# Nanobody edits against a Sinomonas NIPSNAP domain-containing protein

Target, the NIPSNAP domain-containing protein: MYRLRAVCIVQYGKFREFAGLAKRISDVCEAKGWAKPRLLVPTAGANNEAVLEFEYPDLATLEAENRSQMTDPEFMGPYRESAAYIYPQTARTEIYEDAFDIA

Starting nanobody, numbered sequentially along its chain: QVQLVESGGGVVQPGRSLRLSCAASGSVSGIVIMGWYRQAPGKQRELVASIISGNGYTNYADSVKGRFTISRDNSKNTMYLQMNSLKPEDTAVYYCYALVQVASFLGYAYFHLYWGQGTQVTVSS

Here is the predicted structure of the unmutated complex.
Amino acid sequence: MYRLRAVCIVQYGKFREFAGLAKRISDVCEAKGWAKPRLLVPTAGANNEAVLEFEYPDLATLEAENRSQMTDPEFMGPYRESAAYIYPQTARTEIYEDAFDIA
Amino acid sequence: QVQLVESGGGVVQPGRSLRLSCAASGSVSGIVIMGWYRQAPGKQRELVASIISGNGYTNYADSVKGRFTISRDNSKNTMYLQMNSLKPEDTAVYYCYALVQVASFLGYAYFHLYWGQGTQVTVSS
Repeated sequence: MYRLRAVCIVQYGKFREFAGLAKRISDVCEAKGWAKPRLLVPTAGANNEAVLEFEYPDLATLEAENRSQMTDPEFMGPYRESAAYIYPQTARTEIYEDAFDIA
Repeated sequence: QVQLVESGGGVVQPGRSLRLSCAASGSVSGIVIMGWYRQAPGKQRELVASIISGNGYTNYADSVKGRFTISRDNSKNTMYLQMNSLKPEDTAVYYCYALVQVASFLGYAYFHLYWGQGTQVTVSS
């Protein structure tokens, strides 16, 4: 199980706008049959951080859907628009896998 | 562009050892994970082992745990699979793979999965 996280810091007072774009991305993913992301915010942690997290069963699925997203204007449009509501320099991508099953 | 070249395959008797190598070249700074898949005739390909570039954490298929060891020499951009106590069930074509971050846009990275050509491992009496 692999988890891809798109992480950023949202501008003060702009979370509603940001979350609307994240919902559009989620709806596009669902309609296209791609992994549907979860929107996560810290109950405790970095203030104003937001995480859009995708789960994949394997790297081949991750790579294939990641490539399709990058060429899809329905996905990239809302992603591009989100730049107005975040601090763009904080945006990053992380990939995690479960460690207790590694061995 | 990343190129992967496997070596070290061959024919061995059960119980013997082989060491596979995978040399990576080209734009190797973006490699985030490397590993080995195998495919036996008439079977689905399966993950054998993987190693994360950043932290060196390894993962193994249950069928090879305790017998196979994956490692990486970062100075040579080469990954190894030490295969001990080989069984006839280990007979397959072994493929090296690498997941590479090839670009990003507004912090959203995209990746490409590269494959080697494969090396045959045959375990028979």

Every structure and effect described here comes from a computer prediction, not a measurement.

## CDR3 against the target's helices and strands

What does H112R do in the binder's CDR3? It is predicted to be helpful and is carried forward. Histidine only grazes target E63 and R67, whereas arginine lies against R67. The added packing may outweigh the repulsion between their positive charges.

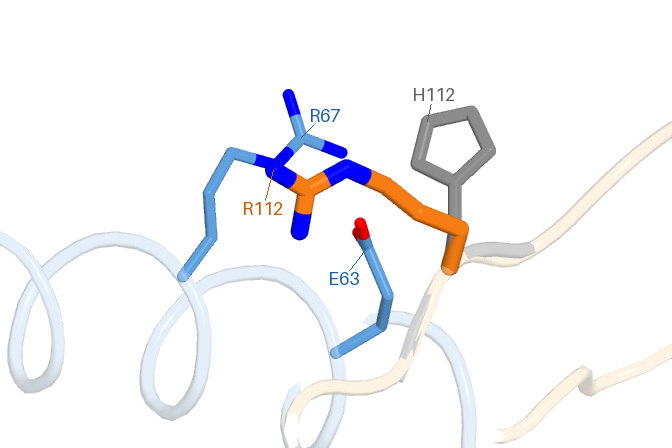
Binder edit H112R beside target E63 and R67, with the old side chain gray, the new one orange and target residues blue. These views use one predicted model apiece and draw its polar contacts as dashes; a bond that most other predictions lack is treated as absent in the text.

How do A109L and F111L fare together? They are predicted to be very harmful and are dropped. Binder position 109 loses its backbone hydrogen bond to target T93. At 111, leucine leans on the target's helical N66 and gives up phenylalanine's packing on strand residues T93 and I95. A weaker hold on this strand may explain the result, though either edit could be responsible.

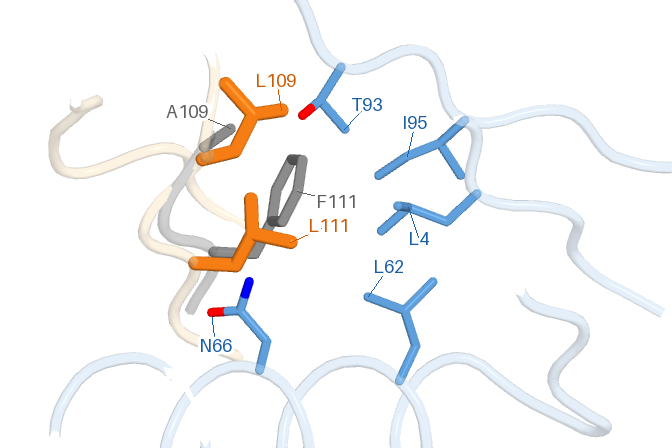
Binder edits A109L and F111L near target N66, T93 and I95.

What about Y57L in CDR2 with G107V in CDR3? The prediction is that the pair is very harmful. Binder residue 57 shifts from target A99 to I102. Valine at 107 adds packing on target A6, C8, Y79 and A91, but loses glycine's backbone-to-backbone hydrogen bond with T93. Binder L106 also lets go of target Y79, suggesting that the loop sits differently.

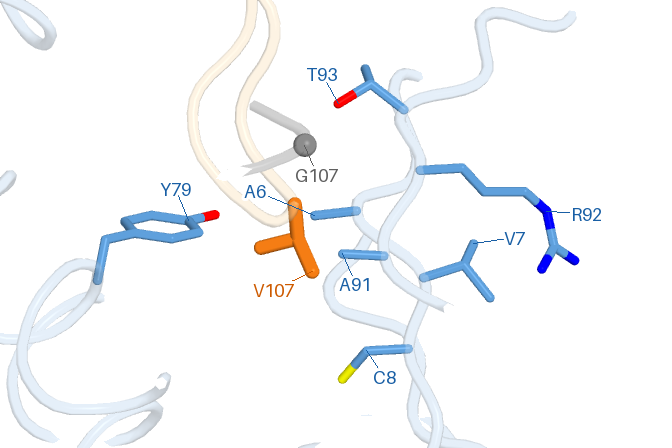
Binder edit G107V among target A6, C8, Y79, A91 and T93.

How does L113D affect the design? This edit is predicted to be harmful. The binder's leucine rests on A60 and E63 of a target helix. Aspartate gains a backbone hydrogen bond to E63 but loses A60 and brings two negative charges together, probably a poor trade.

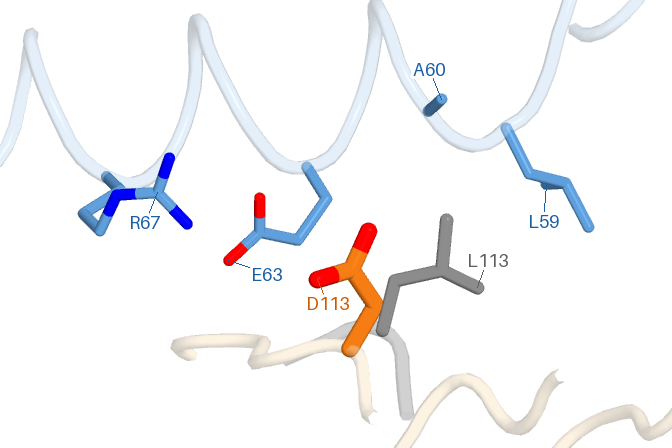
Binder edit L113D beside target A60 and E63.

What follows from G107P with F111V? The pair is predicted to be very harmful, and the binder has no reliable placement on the target. Both original residues contact target T93. Proline lacks a backbone NH and valine reaches less far than phenylalanine, so either might disturb that attachment.

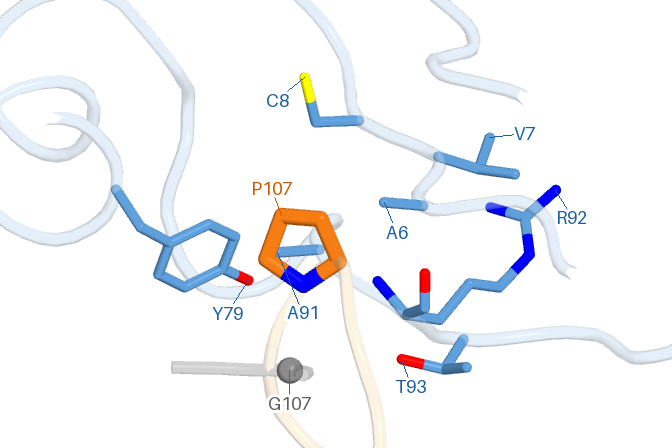
Binder edit G107P, overlaid on the earlier design's pose, near target Y79, A91 and T93.

## CDR3 side chains around target L59 and M70

What happens with L99F and Y110V? Together they are predicted to be helpful, and both join H112R in the best design so far. At binder position 99, leucine touches target L59 and E63, while phenylalanine reaches L59, L62 and I95, a wholly nonpolar patch that should suit its ring. Valine at 110 keeps tyrosine's contact with target M70. This round cannot divide the credit between them.

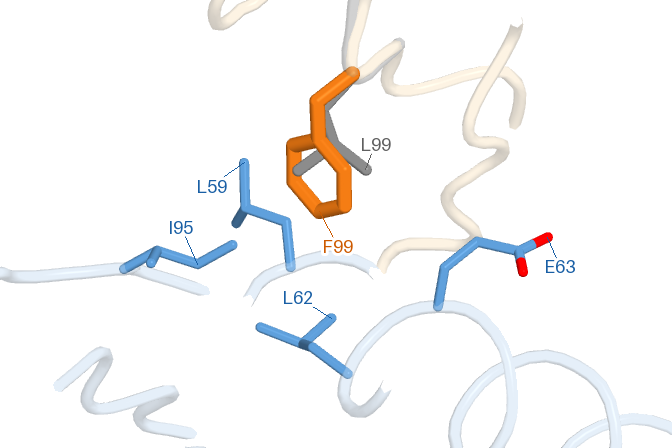
Binder edit L99F among target L59, L62, E63 and I95.

How does L113K fare? It is predicted to be very harmful. The binder's lysine still lies against target E63, but forms no salt bridge and loses A60. Since both charges do poorly here, leucine's nonpolar packing probably matters more than matching the nearby glutamate.

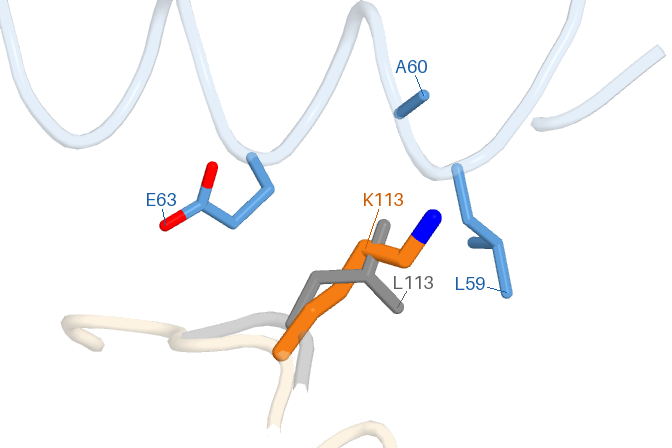
Binder edit L113K beside target L59, A60 and E63.

What is the effect of Y108R? The swap is predicted to be harmful. Binder Y108 nestles among target A6, M70, F75 and Y79, hydrogen bonding to Q69 and, through its backbone, to Y79. Arginine preserves all of this except the A6 contact. A flexible, charged chain likely suits this largely hydrophobic pocket less well than a ring.

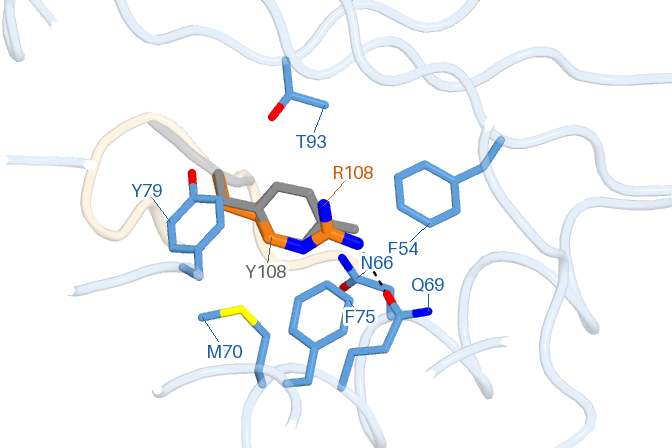
Binder edit Y108R among target Q69, M70, F75 and Y79.

What comes of combining I52T, F99L and V110L? The set is predicted to be harmless but brings no gain, so it is not kept. Binder residue 52 skims target E97 either way. Leucine at 99 trades target L62 and I95 for E63, while leucine at 110 adds N66 to its M70 contact. These changes may offset one another, or each may matter little.

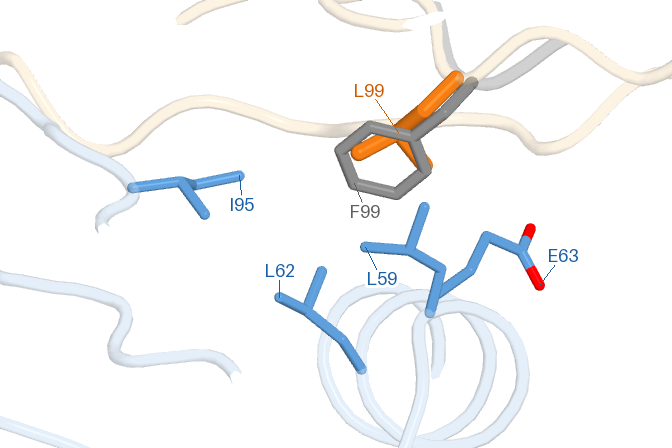
Binder edit F99L near target L59, L62, E63 and I95.

## Where CDR1 and CDR2 join the interface

How do I33Q, N59S and L113Y work together? They are predicted to be harmful. In the binder's CDR1, glutamine loosens isoleucine's contact with target L59, and in CDR2, serine only brushes target I102, where asparagine packed. Tyrosine at 113 keeps target A60 and E63 and adds L59, but binder F99 slips away from L62 and I95. Poorer packing on that nonpolar patch is one possible cause.

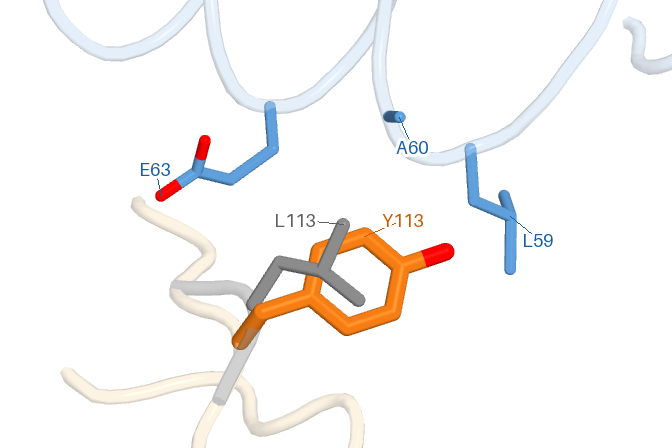
Binder edit L113Y beside target L59, A60 and E63.

What about N59D, F99Y and G107D? This combination is predicted to be very harmful, leaving no dependable model of the complex. It introduces acids where the binder met target I102 and T93, and a hydroxyl by the patch around target L59. Burying polar groups is costly, but no single edit can be blamed here.

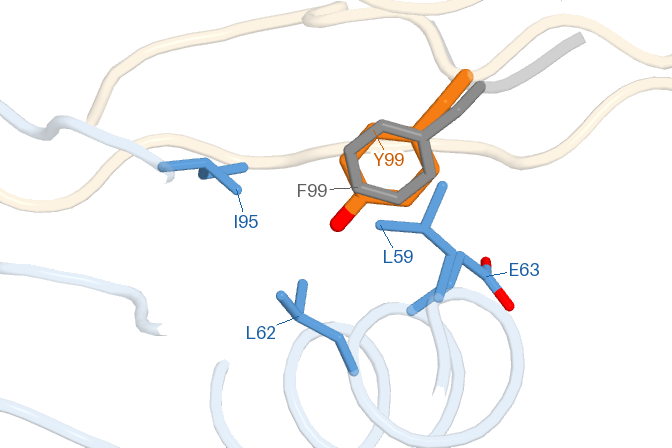
Binder edit F99Y near target L59, L62 and I95.

Does I52L make a difference? It is predicted to be harmless, with essentially no change, and I52 stays. Both side chains make only glancing contact with target E97, so this binder position seems peripheral.

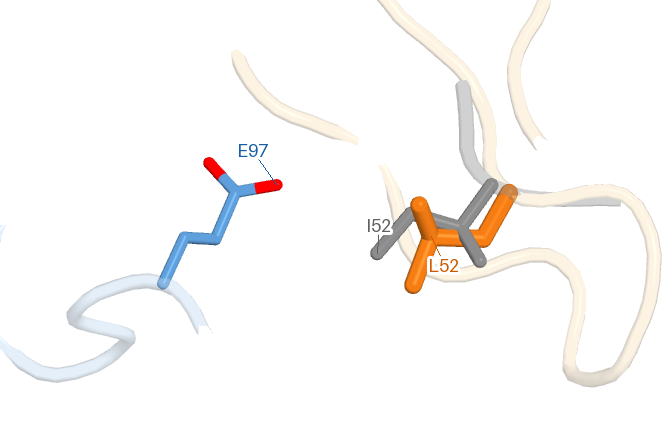
Binder edit I52L beside target E97.

What results from I33Q, I52Y and F99H? The three are predicted to be very harmful, and the binder's position becomes uncertain. Binder I33 and F99 both cover target L59, and both become more polar, which may spoil that packing. The bulkier tyrosine at 52 could also contribute.

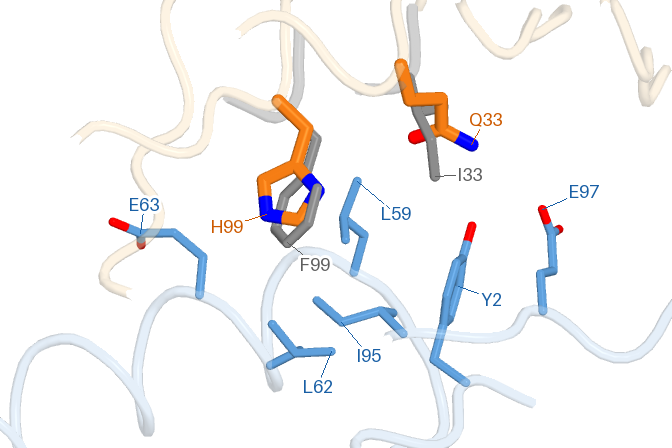
Binder edits F99H and I33Q near target L59, L62, I95 and E97.

## The pockets around binder positions 99 and 108

What does Y108T do? A very harmful effect is predicted. The binder's threonine touches and hydrogen bonds to target Y79, but loses A6, Q69, M70 and F75. It appears too short to fill the pocket, consistent with the milder penalty for the longer arginine.

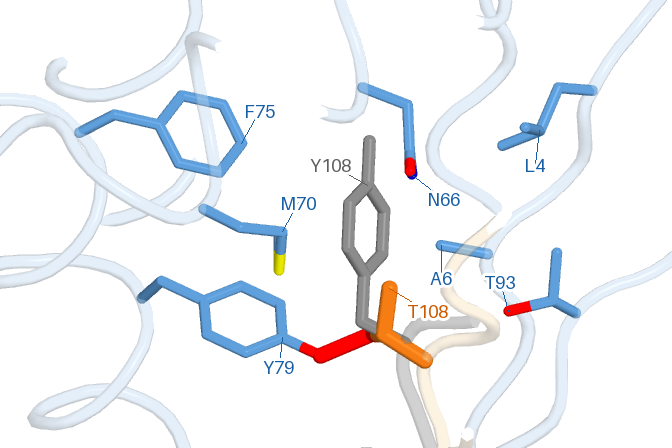
Binder edit Y108T among target A6, M70, F75 and Y79.

How does F99Y fare alone? It is predicted to be very harmful, with no trustworthy pose for the binder. The only addition is a hydroxyl, which may find neither room nor a hydrogen-bonding partner among target L59, L62 and I95. This edit could by itself account for the earlier result with N59D and G107D.

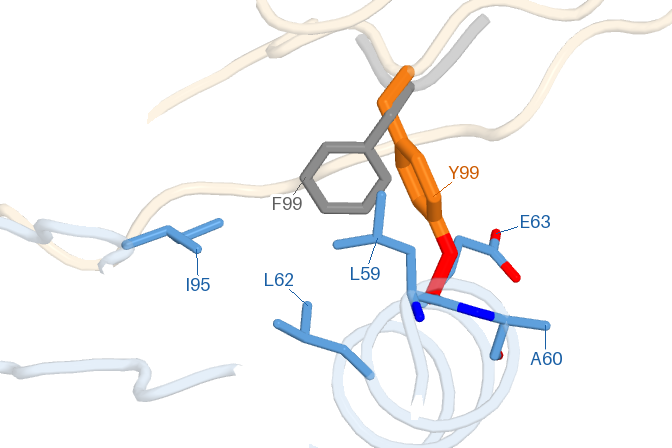
Binder edit F99Y among target L59, L62, E63 and I95.

What happens when Y97M, Y108H and V110D come together? They are predicted to be very harmful. Methionine at binder position 97 loosens the contact with target L59. Histidine at 108 retains target M70, F75 and Y79, but loses A6 and both original hydrogen bonds, bonding to N66 instead. Aspartate at 110 hardly reaches target M70. The cost may be spread across all three sites.

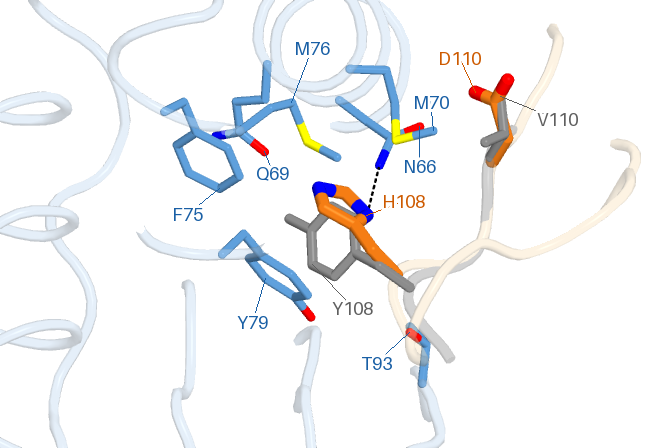
Binder edits Y108H and V110D near target N66, Q69, M70, F75 and Y79.

## The CDR3 loop and its surroundings

What is the effect of N59F with G107W? The pair is predicted to be harmful. Phenylalanine at binder position 59 adds target E97 to its I102 contact. Tryptophan reaches into a pocket including target A6, F18, L52 and Y79, and hydrogen bonds to S82, so there seems to be room for a side chain. As with valine, however, the backbone pairing with target T93 disappears, along with binder L106's hydrogen bond to Y79. The extra packing may not repay those losses.

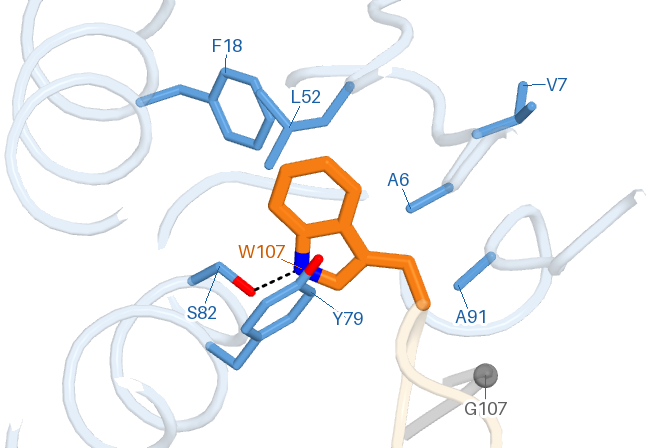
Binder edit G107W among target A6, F18, L52, Y79 and S82.

How do M34E, A103G and V110L fare? The combination is predicted to be helpful and is kept. Binder positions 34 and 103 have no lasting target contact before or after, and leucine at 110 rests on target M70 as valine did. Binder L106 gains a contact with target A83, but the contacts do not clearly explain the improvement or single out an edit.

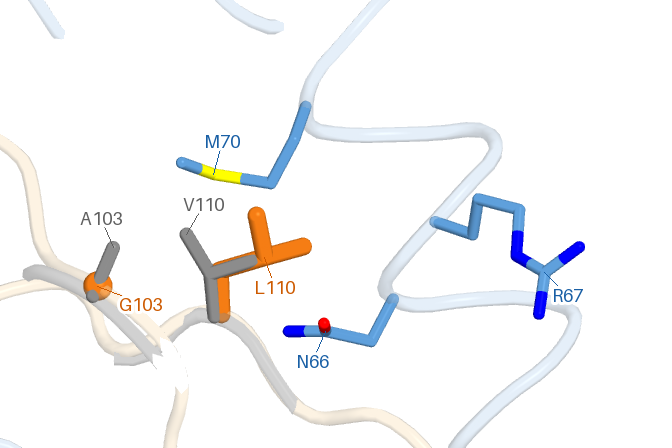
Binder edits V110L and A103G, with target N66, R67 and M70.

## What this target wants from a binder

The best design overall carries M34E, L99F, A103G, Y110L and H112R, and is predicted to be much better than the start.

Final sequence: QVQLVESGGGVVQPGRSLRLSCAASGSVSGIVIEGWYRQAPGKQRELVASIISGNGYTNYADSVKGRFTISRDNSKNTMYLQMNSLKPEDTAVYYCYAFVQVGSFLGYALFRLYWGQGTQVTVSS

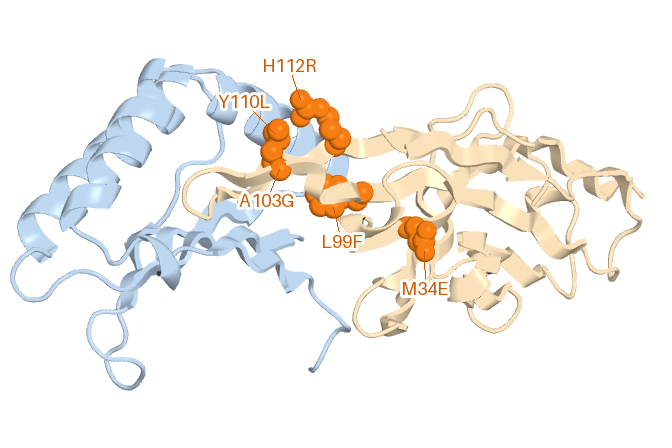
The whole final complex, with the target pale blue, the binder pale orange and side chains that differ from the start as orange spheres.

The predictions favor an interface carried mainly by CDR3. Binder G107 and A109 hydrogen bond through their backbones to target T93, while F111 covers T93 and I95. Keeping the two small residues and the ring is favored, although all were changed only alongside other edits. Binder Y108 supplies a large aromatic side chain for the pocket lined by target A6, M70, F75 and Y79, with F105 and L106 packing nearby.

Elsewhere the predictions mostly favor nonpolar side chains: phenylalanine or leucine at binder position 99 against target L59, leucine or valine at 110 against M70, and leucine at 113 against A60 and E63. Arginine is preferred to histidine at 112 despite the neighboring target R67, and position 52 tolerates modest changes.

The predictions argue against tyrosine at binder position 99, a short or charged side chain at 108, either charge at 113, and added bulk that costs the backbone hydrogen bonds to target T93.